# Designing a minibinder against immunity protein 26

A surface rich in glycine offers a binder few side chains to grip. This site on immunity protein 26 of a polymorphic toxin system posed that problem, mixing a glycine-rich loop with hydrophobic side chains and serine hydroxyls. All structures and outcomes here were computed by a predictive model, and none was measured.

Target sequence: MTKTTKLKEGEIYAIPLFLSEVPSLKRILKKEFENRGKEFAFCRIIADKQGGGYFIEVFDLIGDLNQSMESIISANRLFEPIAISGLAMIKNRWRKLYTQDFYDKEKDSKYSEIKLVLGTNDDLKLFQNGKETPISEIEATKYEFWKIWGSSQLEKRIIEELNKH

Starting binder, 65 residues: SELERRVRQHVKDWLAENPDYTMPIEVVVQLLNVQFAELNGIEDPDIFQKSYPIAKRALIELKAQ

This is the structural model for those sequences.
Amino acid sequence: MTKTTKLKEGEIYAIPLFLSEVPSLKRILKKEFENRGKEFAFCRIIADKQGGGYFIEVFDLIGDLNQSMESIISANRLFEPIAISGLAMIKNRWRKLYTQDFYDKEKDSKYSEIKLVLGTNDDLKLFQNGKETPISEIEATKYEFWKIWGSSQLEKRIIEELNKH
Amino acid sequence: SELERRVRQHVKDWLAENPDYTMPIEVVVQLLNVQFAELNGIEDPDIFQKSYPIAKRALIELKAQ
């Protein structure tokens, strides 16, 4: 019997910032997280794009695993929303902390304002709120691309973004 | 080859869990290739480039069944 595992909108995960040199998605035992201080970033799942990854927002808060949901979701975004593979969550590399009750992706995460660039070369399109419209190369440089981020790759980006300040 | 067999198995497993995906094939293949690399700890871009067309072929073939 195969159990279907689906990631849901409004789930909040702790992202370990001490595993970036371990690229394989090995299951992280609970003891690996023991005695960790403010060594985590946090994210919320906004949408399942059904073959296009999961849209997430990464918050600019660094904390430990006792961080409250309210402090996480009230923080600013570290960068604009991106698409991820989802495997870090499925394989428990990232620890689920909360499921936000009554999560509404428009009210809580402003889903209609999320912008991602699709395509290559002279066939670039801007995705926003379920619509794709043509965009020039110059204008496209202002936005995130719909790149599917792997877990260790994203962990490295988060560390890098935090070090810019 | 061993790479081909492993990539194809990942695509098969993913399709079993995601039979009703709605994204264009090129986006889905990118997702599958990134997932395969994550599961196997692959950082070598040459291997990543080789596995992409294998994943695409597998997706096309397995969908046709």

The binder's second helix supplied most of the starting interface, helped by the first helix and the flanking loops. Each trial mutated the parent sequence, meaning the best design up to that point, and was compared with it.

## The second helix and its flanking loops

Trial 1 tested Val28His + Gln30Met + Leu31Ser + Glu43Trp, and predicted binding deteriorated sharply. In the parent, binder Val28 and Leu31 covered target Gly51, binder Gln30 hydrogen-bonded to the backbone of target Ile148, and binder Glu43 met target Pro23. The variant could not be placed reliably. Lost hydrophobic cover may have contributed, but no mutation was isolated.

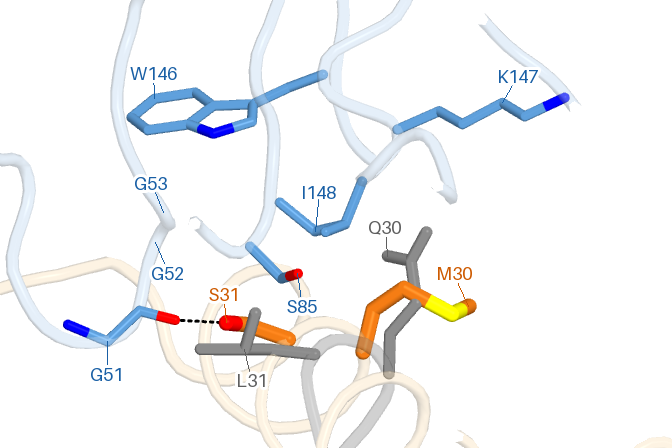
Leu31Ser and Gln30Met near target Gly51, Ser85 and Ile148, with old side chains gray, new ones orange and target residues blue. Each close-up shows one of several predicted models, with close polar atoms joined by dashes; some don't hold up in repeat predictions, and the text doesn't count them.

Per the model, Thr22Ile + Glu38Leu in trial 2 probably lowered affinity greatly, leaving no dependable binding geometry. Binder Thr22 had bonded to target Gln50 through its backbone, while binder Glu38 had hydrogen-bonded to target Ser85 and Ser151. A leucine side chain cannot accept such bonds, a plausible source of the loss.

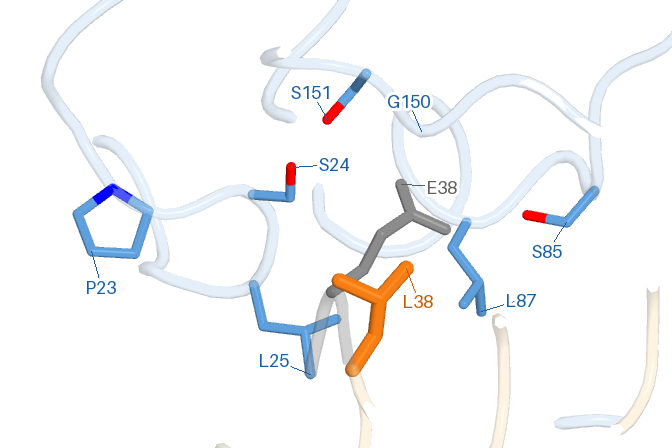
Glu38Leu beside target Leu25, Ser85 and Ser151.

Trp14Ser + Val34Trp, in trial 3, seemed to hurt predicted binding badly. Binder Trp14, on the first helix, had rested against target Gly51, and binder Val34 against target Ile148. The change may have uncovered one spot and crowded the other, although the modelled complex was too uncertain to confirm either.

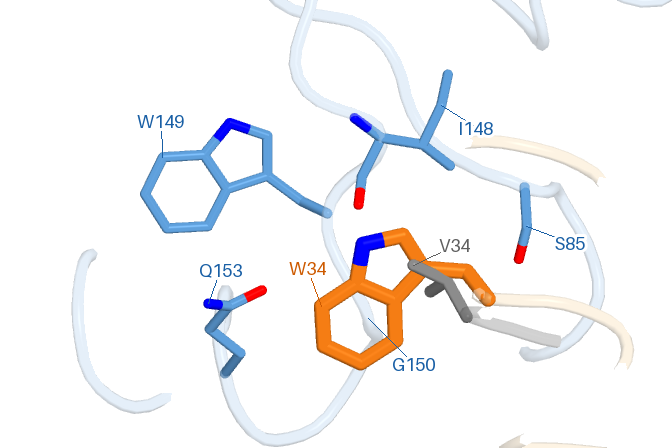
Val34Trp beside target Ile148, Trp149 and Gly150.

As a variant of the parent sequence, Glu17Gln + Tyr21Phe + Leu39Tyr in trial 4 was predicted to be a much weaker binder. Binder positions 17 and 21 only grazed the target before and after, and Tyr39 kept leucine's contact with target Leu87. However, binder Glu38 lost a hydrogen bond to target Ser151 and its packing against Leu25, so the larger ring may have disturbed its neighbor.

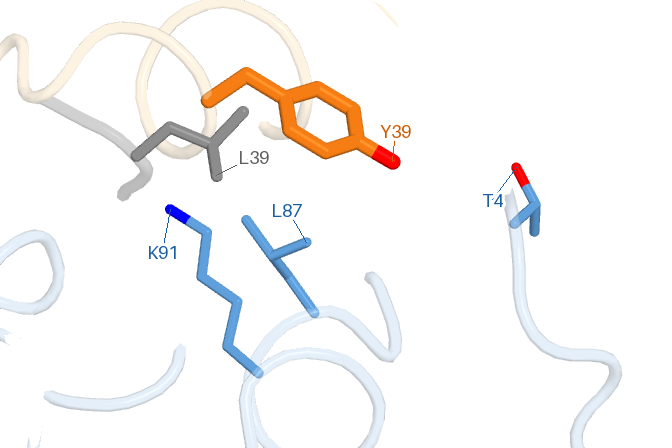
Leu39Tyr beside target Leu87 and Lys91.

In the Val34Ala + Gln35Leu + Leu39Glu variant of trial 5, modelled recognition of the target was far poorer. Binder Ala34 still touched target Ile148, position 35 moved from target Leu87 to Ser85, and binder Gln30 lost its hold on Ile148. The new Glu39 set a charged side chain against hydrophobic Leu87, possibly an added cost.

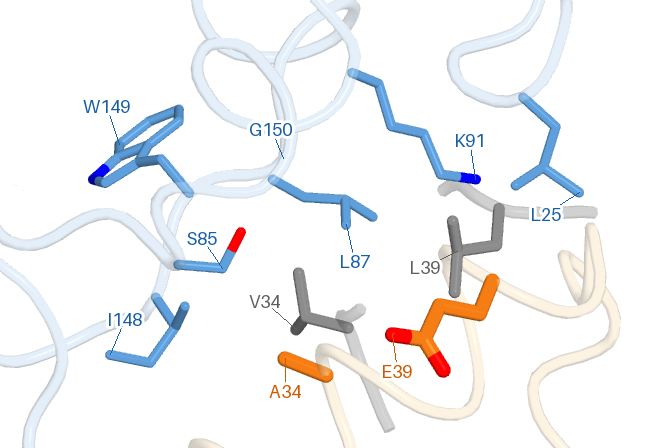
Leu39Glu and Val34Ala near target Leu87 and Ile148.

Trial 6 introduced Ala16Glu + Val28Asp + Gln35Glu, and computed binding fell steeply, with no trustworthy placement. Binder Ala16 had made no lasting contact, whereas Val28 and Gln35 had lain against target Gly51 and Leu87, respectively. Carboxylates are costly to strip of water, and neither partner offered a compensating charge.

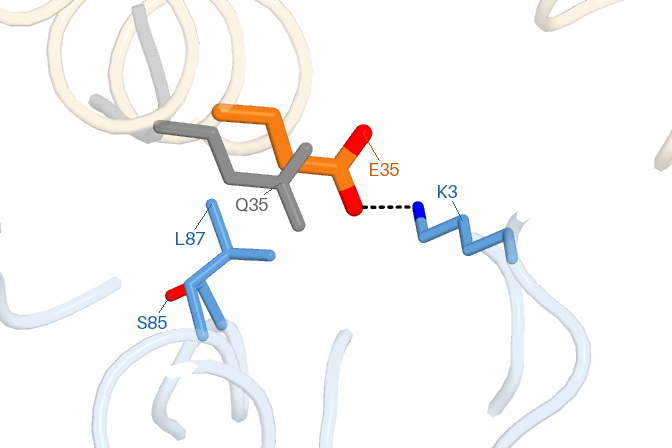
Gln35Glu beside target Ser85 and Leu87.

## The target's glycine loop and serine pair

According to the model, Val27Ile + Val28Thr in trial 7 probably boosted affinity. Binder Val27 had only brushed the glycine loop, but the longer isoleucine settled against target Gly52 and Trp146. Binder Thr28, similar in shape to valine, kept the contact with target Gly51 and added a hydrogen bond to its backbone. Either could explain the gain, and both entered the parent sequence.

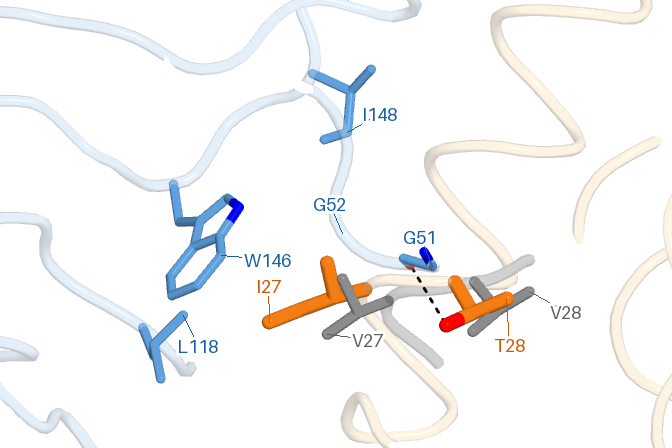
Val27Ile and Val28Thr near target Gly51, Gly52 and Trp146.

Gln30Trp + Glu38Tyr, in trial 8, appeared to damage predicted binding severely. Bulky rings replaced binder side chains that had hydrogen-bonded to the target, Gln30 to the Ile148 backbone and Glu38 to Ser85 and Ser151. They may have fitted these polar spots poorly, but no reliable arrangement emerged.

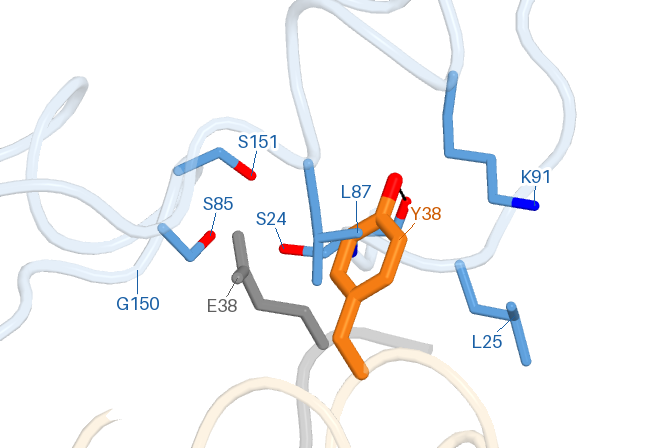
Glu38Tyr beside target Leu25, Ser85 and Ser151.

Relative to the parent sequence, Thr28Ile + Val34Glu + Glu38Asn + Leu39Ala in trial 9 was expected to bind far more weakly. Its position on the target was unresolved. The mutations removed the hydroxyl bonded to target Gly51, put a charge where valine had met Ile148, and shortened the side chains facing the target's serines and Leu87.

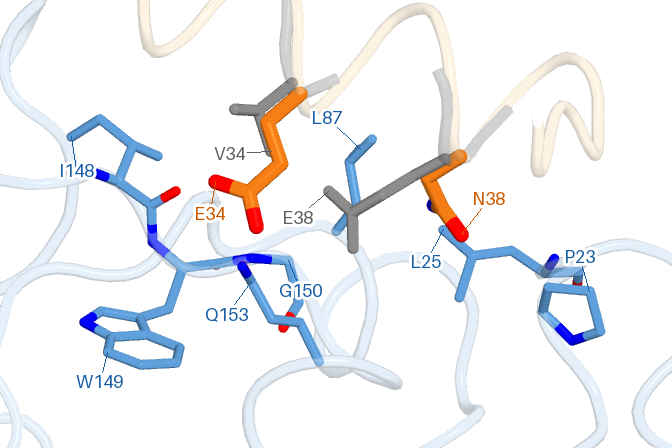
Glu38Asn and Val34Glu laid onto the parent's pose, near target Leu25 and Ile148.

With Ile27Met + Glu38Ser in trial 10, predicted recognition was much poorer, and the binder found no convincing position. Flexible methionine replaced the branched side chain against target Gly52 and Trp146. Serine remained polar but was probably too short to span target Ser85 and Ser151 as glutamate had.

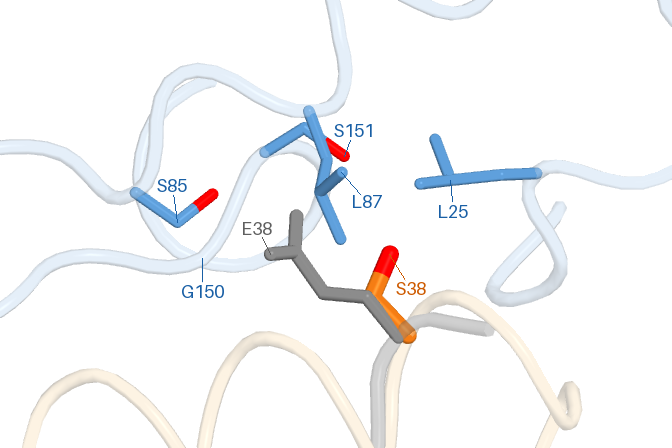
Glu38Ser laid onto the parent's pose, near target Ser85 and Ser151.

Trial 11 combined Val34Ser + Glu38Asn + Leu39Phe + Glu43Met, and modelled binding deteriorated greatly. The original residues had met target Ile148, the serine pair, Leu87 and Pro23, respectively, but the new contacts could not be established. Asparagine lacks glutamate's reach and charge, one possible cause among several.

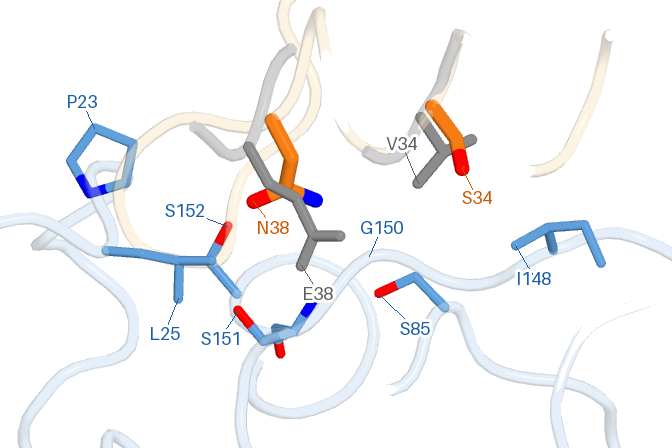
Glu38Asn and Val34Ser laid onto the parent's pose, near target Ser85, Ile148 and Ser151.

## The binder's first loop and the helix face over target Ile148

Per the model, Thr22Asn + Met23Ala + Gln49Ser + Lys50Glu in trial 12 probably raised affinity. Binder Asn22 restored a backbone hydrogen bond with target Gln50 that had faded in the parent. Ala23 kept target Gly51 but gave up Gly52 and Trp146. Binder Pro24 gained target Leu118, while Thr28 lost its packing against Gly51. A less bulky loop may have seated better, and binder positions 49 and 50 still made no steady contact. All four mutations were carried forward.

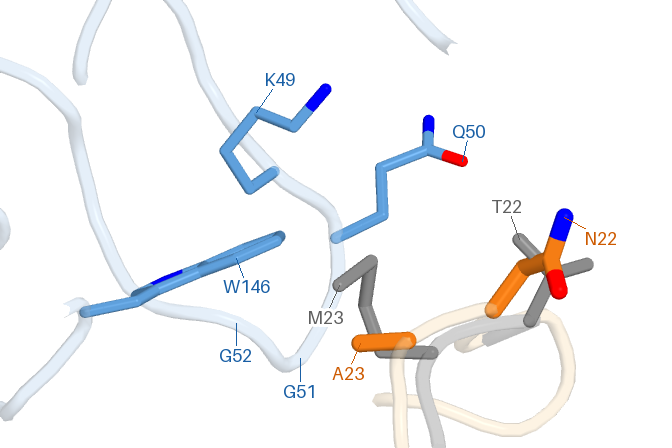
Met23Ala and Thr22Asn near target Gln50, Gly51 and Trp146.

Ile25Leu + Glu26Asp + Val34Thr, in trial 13, seemed to help predicted binding. Binder Thr34 kept valine's contact with target Ile148 and added a hydrogen bond to its backbone, while binder Glu43 gained a salt bridge to target Lys156. Positions 25 and 26 stayed off the interface, making threonine the likeliest contributor, though it was not tested alone. All three joined the parent sequence.

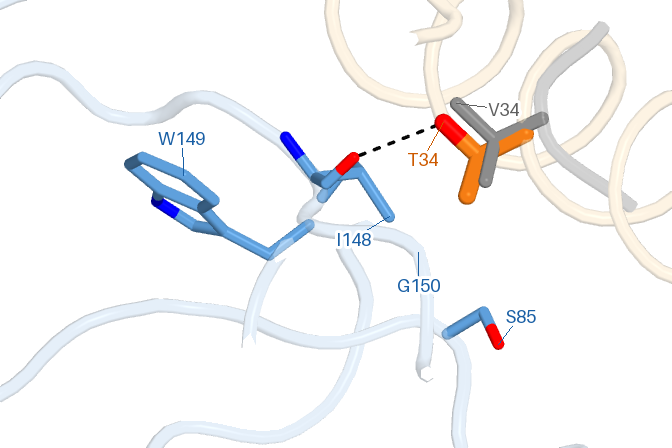
Val34Thr beside target Ile148, Trp149 and Gly150.

As a variant of that parent, Tyr21Leu + Ala23His + Gln35Tyr + Ile42Phe in trial 14 was computed to be a far weaker binder, with no credible docking. Binder Tyr21 and Ile42 had made little or no contact. Rings replacing Ala23, against target Gly51, and Gln35, against target Leu87, may have crowded the interface.

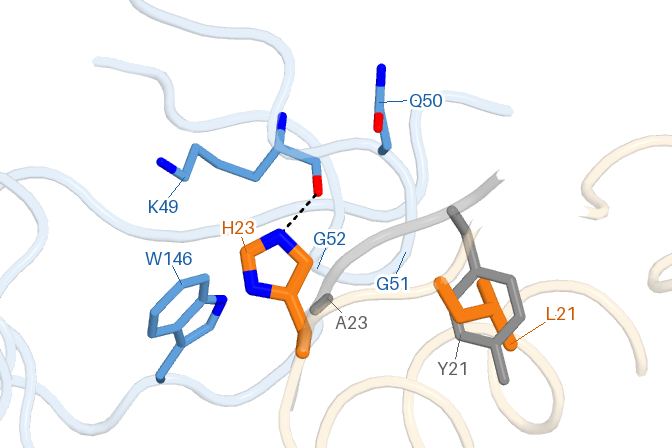
Ala23His and Tyr21Leu near target Gln50 and Gly51.

## The surface around target Leu25 and Leu87

In the Glu38Leu + Gly41Leu variant of trial 15, predicted recognition was far poorer. Both leucines touched target Leu25, and Leu38 also reached Leu87, but the bonds to the serines vanished. The binder shifted, losing Thr34's hydrogen bond to target Ile148 and Glu43's salt bridge. Hydrophobic contact apparently could not repay the polar losses.

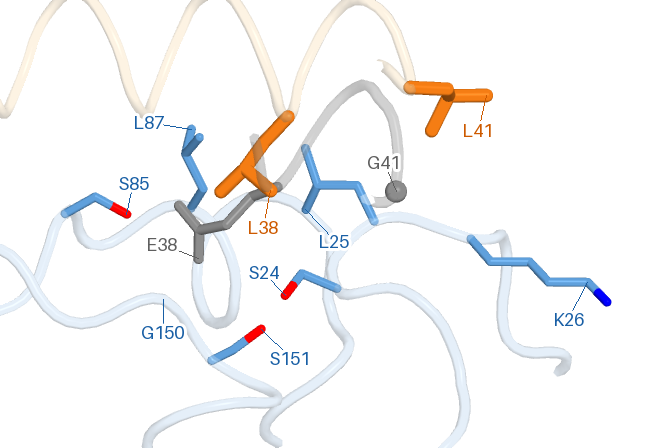
Glu38Leu and Gly41Leu near target Leu25, Leu87 and Ser151.

Trial 16 made Thr28Tyr + Thr34Phe + Gln35Glu, and predicted binding worsened drastically. Binder Tyr28 lay against target Gly51, Phe34 against Ser85, Leu87 and Gly150, and Glu35 stayed on Leu87. The threonines' hydrogen bonds to the target backbone were gone, and binder Glu38 lost its bonds to target Leu25 and Ser85, suggesting that the rings spoiled a close fit.

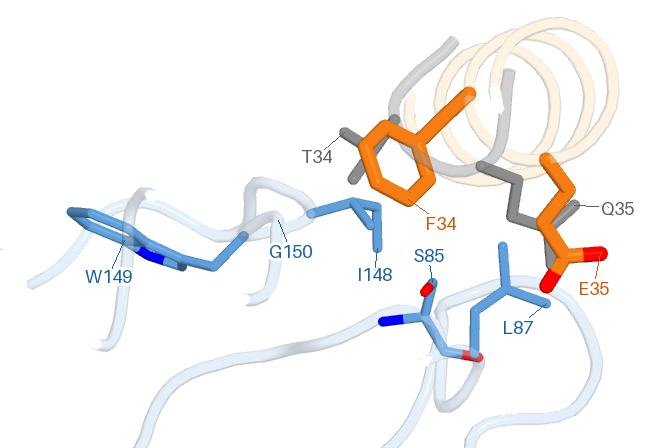
Thr34Phe and Gln35Glu near target Ser85, Leu87 and Ile148.

By the model's estimate, Glu17Asp + Asn22Arg + Glu38Leu in trial 17 probably cut affinity heavily. Binder Asp17 hardly reached the target, and Arg22 preserved the backbone bond with target Gln50. Leu38 again exchanged the serine bonds for hydrophobic contact, and the binder's Thr34 hydrogen bond and Glu43 salt bridge disappeared. The repetition pointed toward position 38.

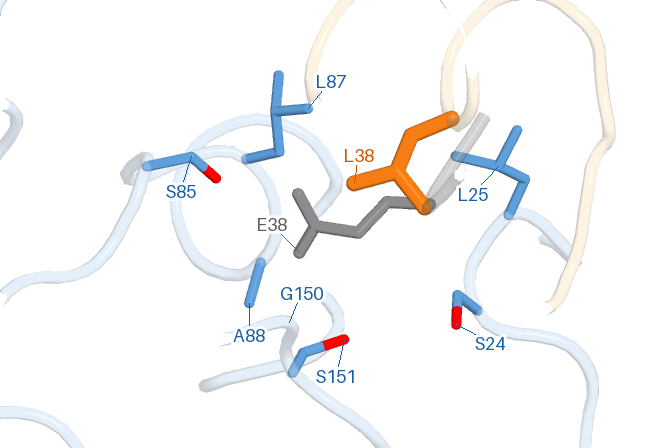
Glu38Leu beside target Leu25, Ser85, Leu87 and Ser151.

## The patch at target Leu118 and Trp146

Pro24Leu + Ile27Pro + Leu39Tyr, in trial 18, looked very harmful to modelled binding. Binder position 24 traded target Leu118 for Glu132, and Pro27 lost isoleucine's contact with target Ile148. Proline may also have strained the helix. Tyr39 added contact with target Leu25, but binder Glu38 lost its backbone bond to that residue, echoing the disturbance in trial 4.

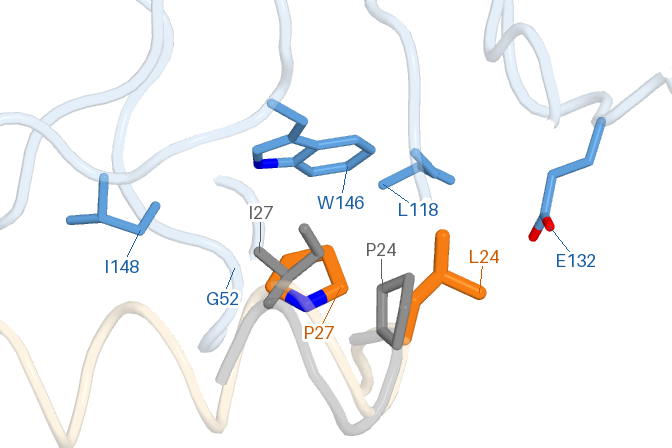
Ile27Pro and Pro24Leu near target Leu118, Trp146 and Ile148.

Compared with the parent sequence, Pro24Tyr + Gln35Asp + Pro45Ser in trial 19 was predicted to be a weaker binder. Tyr24 kept proline's partners, reached target Phe127 and hydrogen-bonded to Glu132. Asp35 bonded to target Ser85, perhaps competing with binder Glu38, which lost that bond and its backbone link to Leu25. Binder Thr34's hydrogen bond also went, as did position 45's backbone bonds to target Lys147 and Gln153. These losses seemingly outweighed the gains.

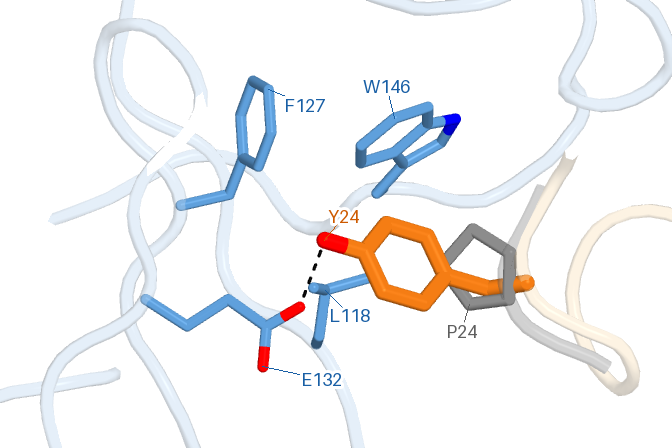
Pro24Tyr beside target Leu118, Phe127, Glu132 and Trp146.

## The whole interface

The best design came from trial 13 and was predicted to bind far better than the start, with a confidently modelled interface. It carried Thr22Asn + Met23Ala + Ile25Leu + Glu26Asp + Val27Ile + Val28Thr + Val34Thr + Gln49Ser + Lys50Glu.

Final binder: SELERRVRQHVKDWLAENPDYNAPLDITVQLLNTQFAELNGIEDPDIFSESYPIAKRALIELKAQ

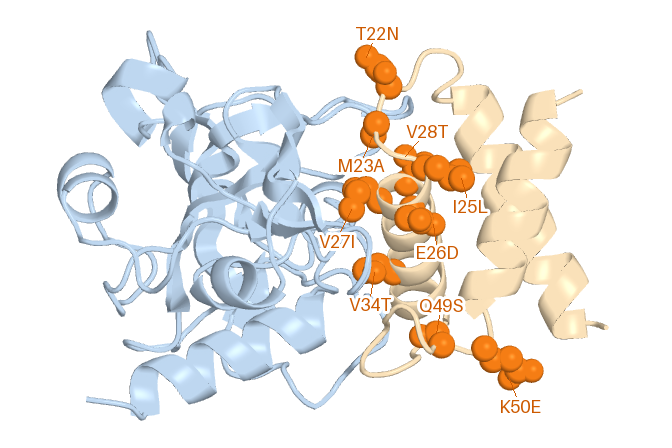
The final complex, with the target pale blue, the binder pale orange and side chains that differ from the start as orange spheres.

The predictions favored compact side chains close to the target's backbone: binder Ala23 against Gly51, and threonines at 28 and 34 hydrogen-bonding to Gly51 and Ile148. Hydrophobic support came from binder Trp14 and Leu31 over target Gly51, Pro24 and Ile27 against target Leu118 and Trp146, and Leu39 on target Leu87. They also favored keeping binder Glu38 for target Ser85 and Ser151, Gln30 and Gln35 along the helix, and Glu43 near target Lys156.

Every variant that replaced Glu38 fared far worse in the predictions, although each carried other mutations too. With the same caveat, the predictions argued against aromatic rings at binder positions 28, 34 and 39, acidic residues at those positions or at 35, and new contacts gained at the expense of existing hydrogen bonds.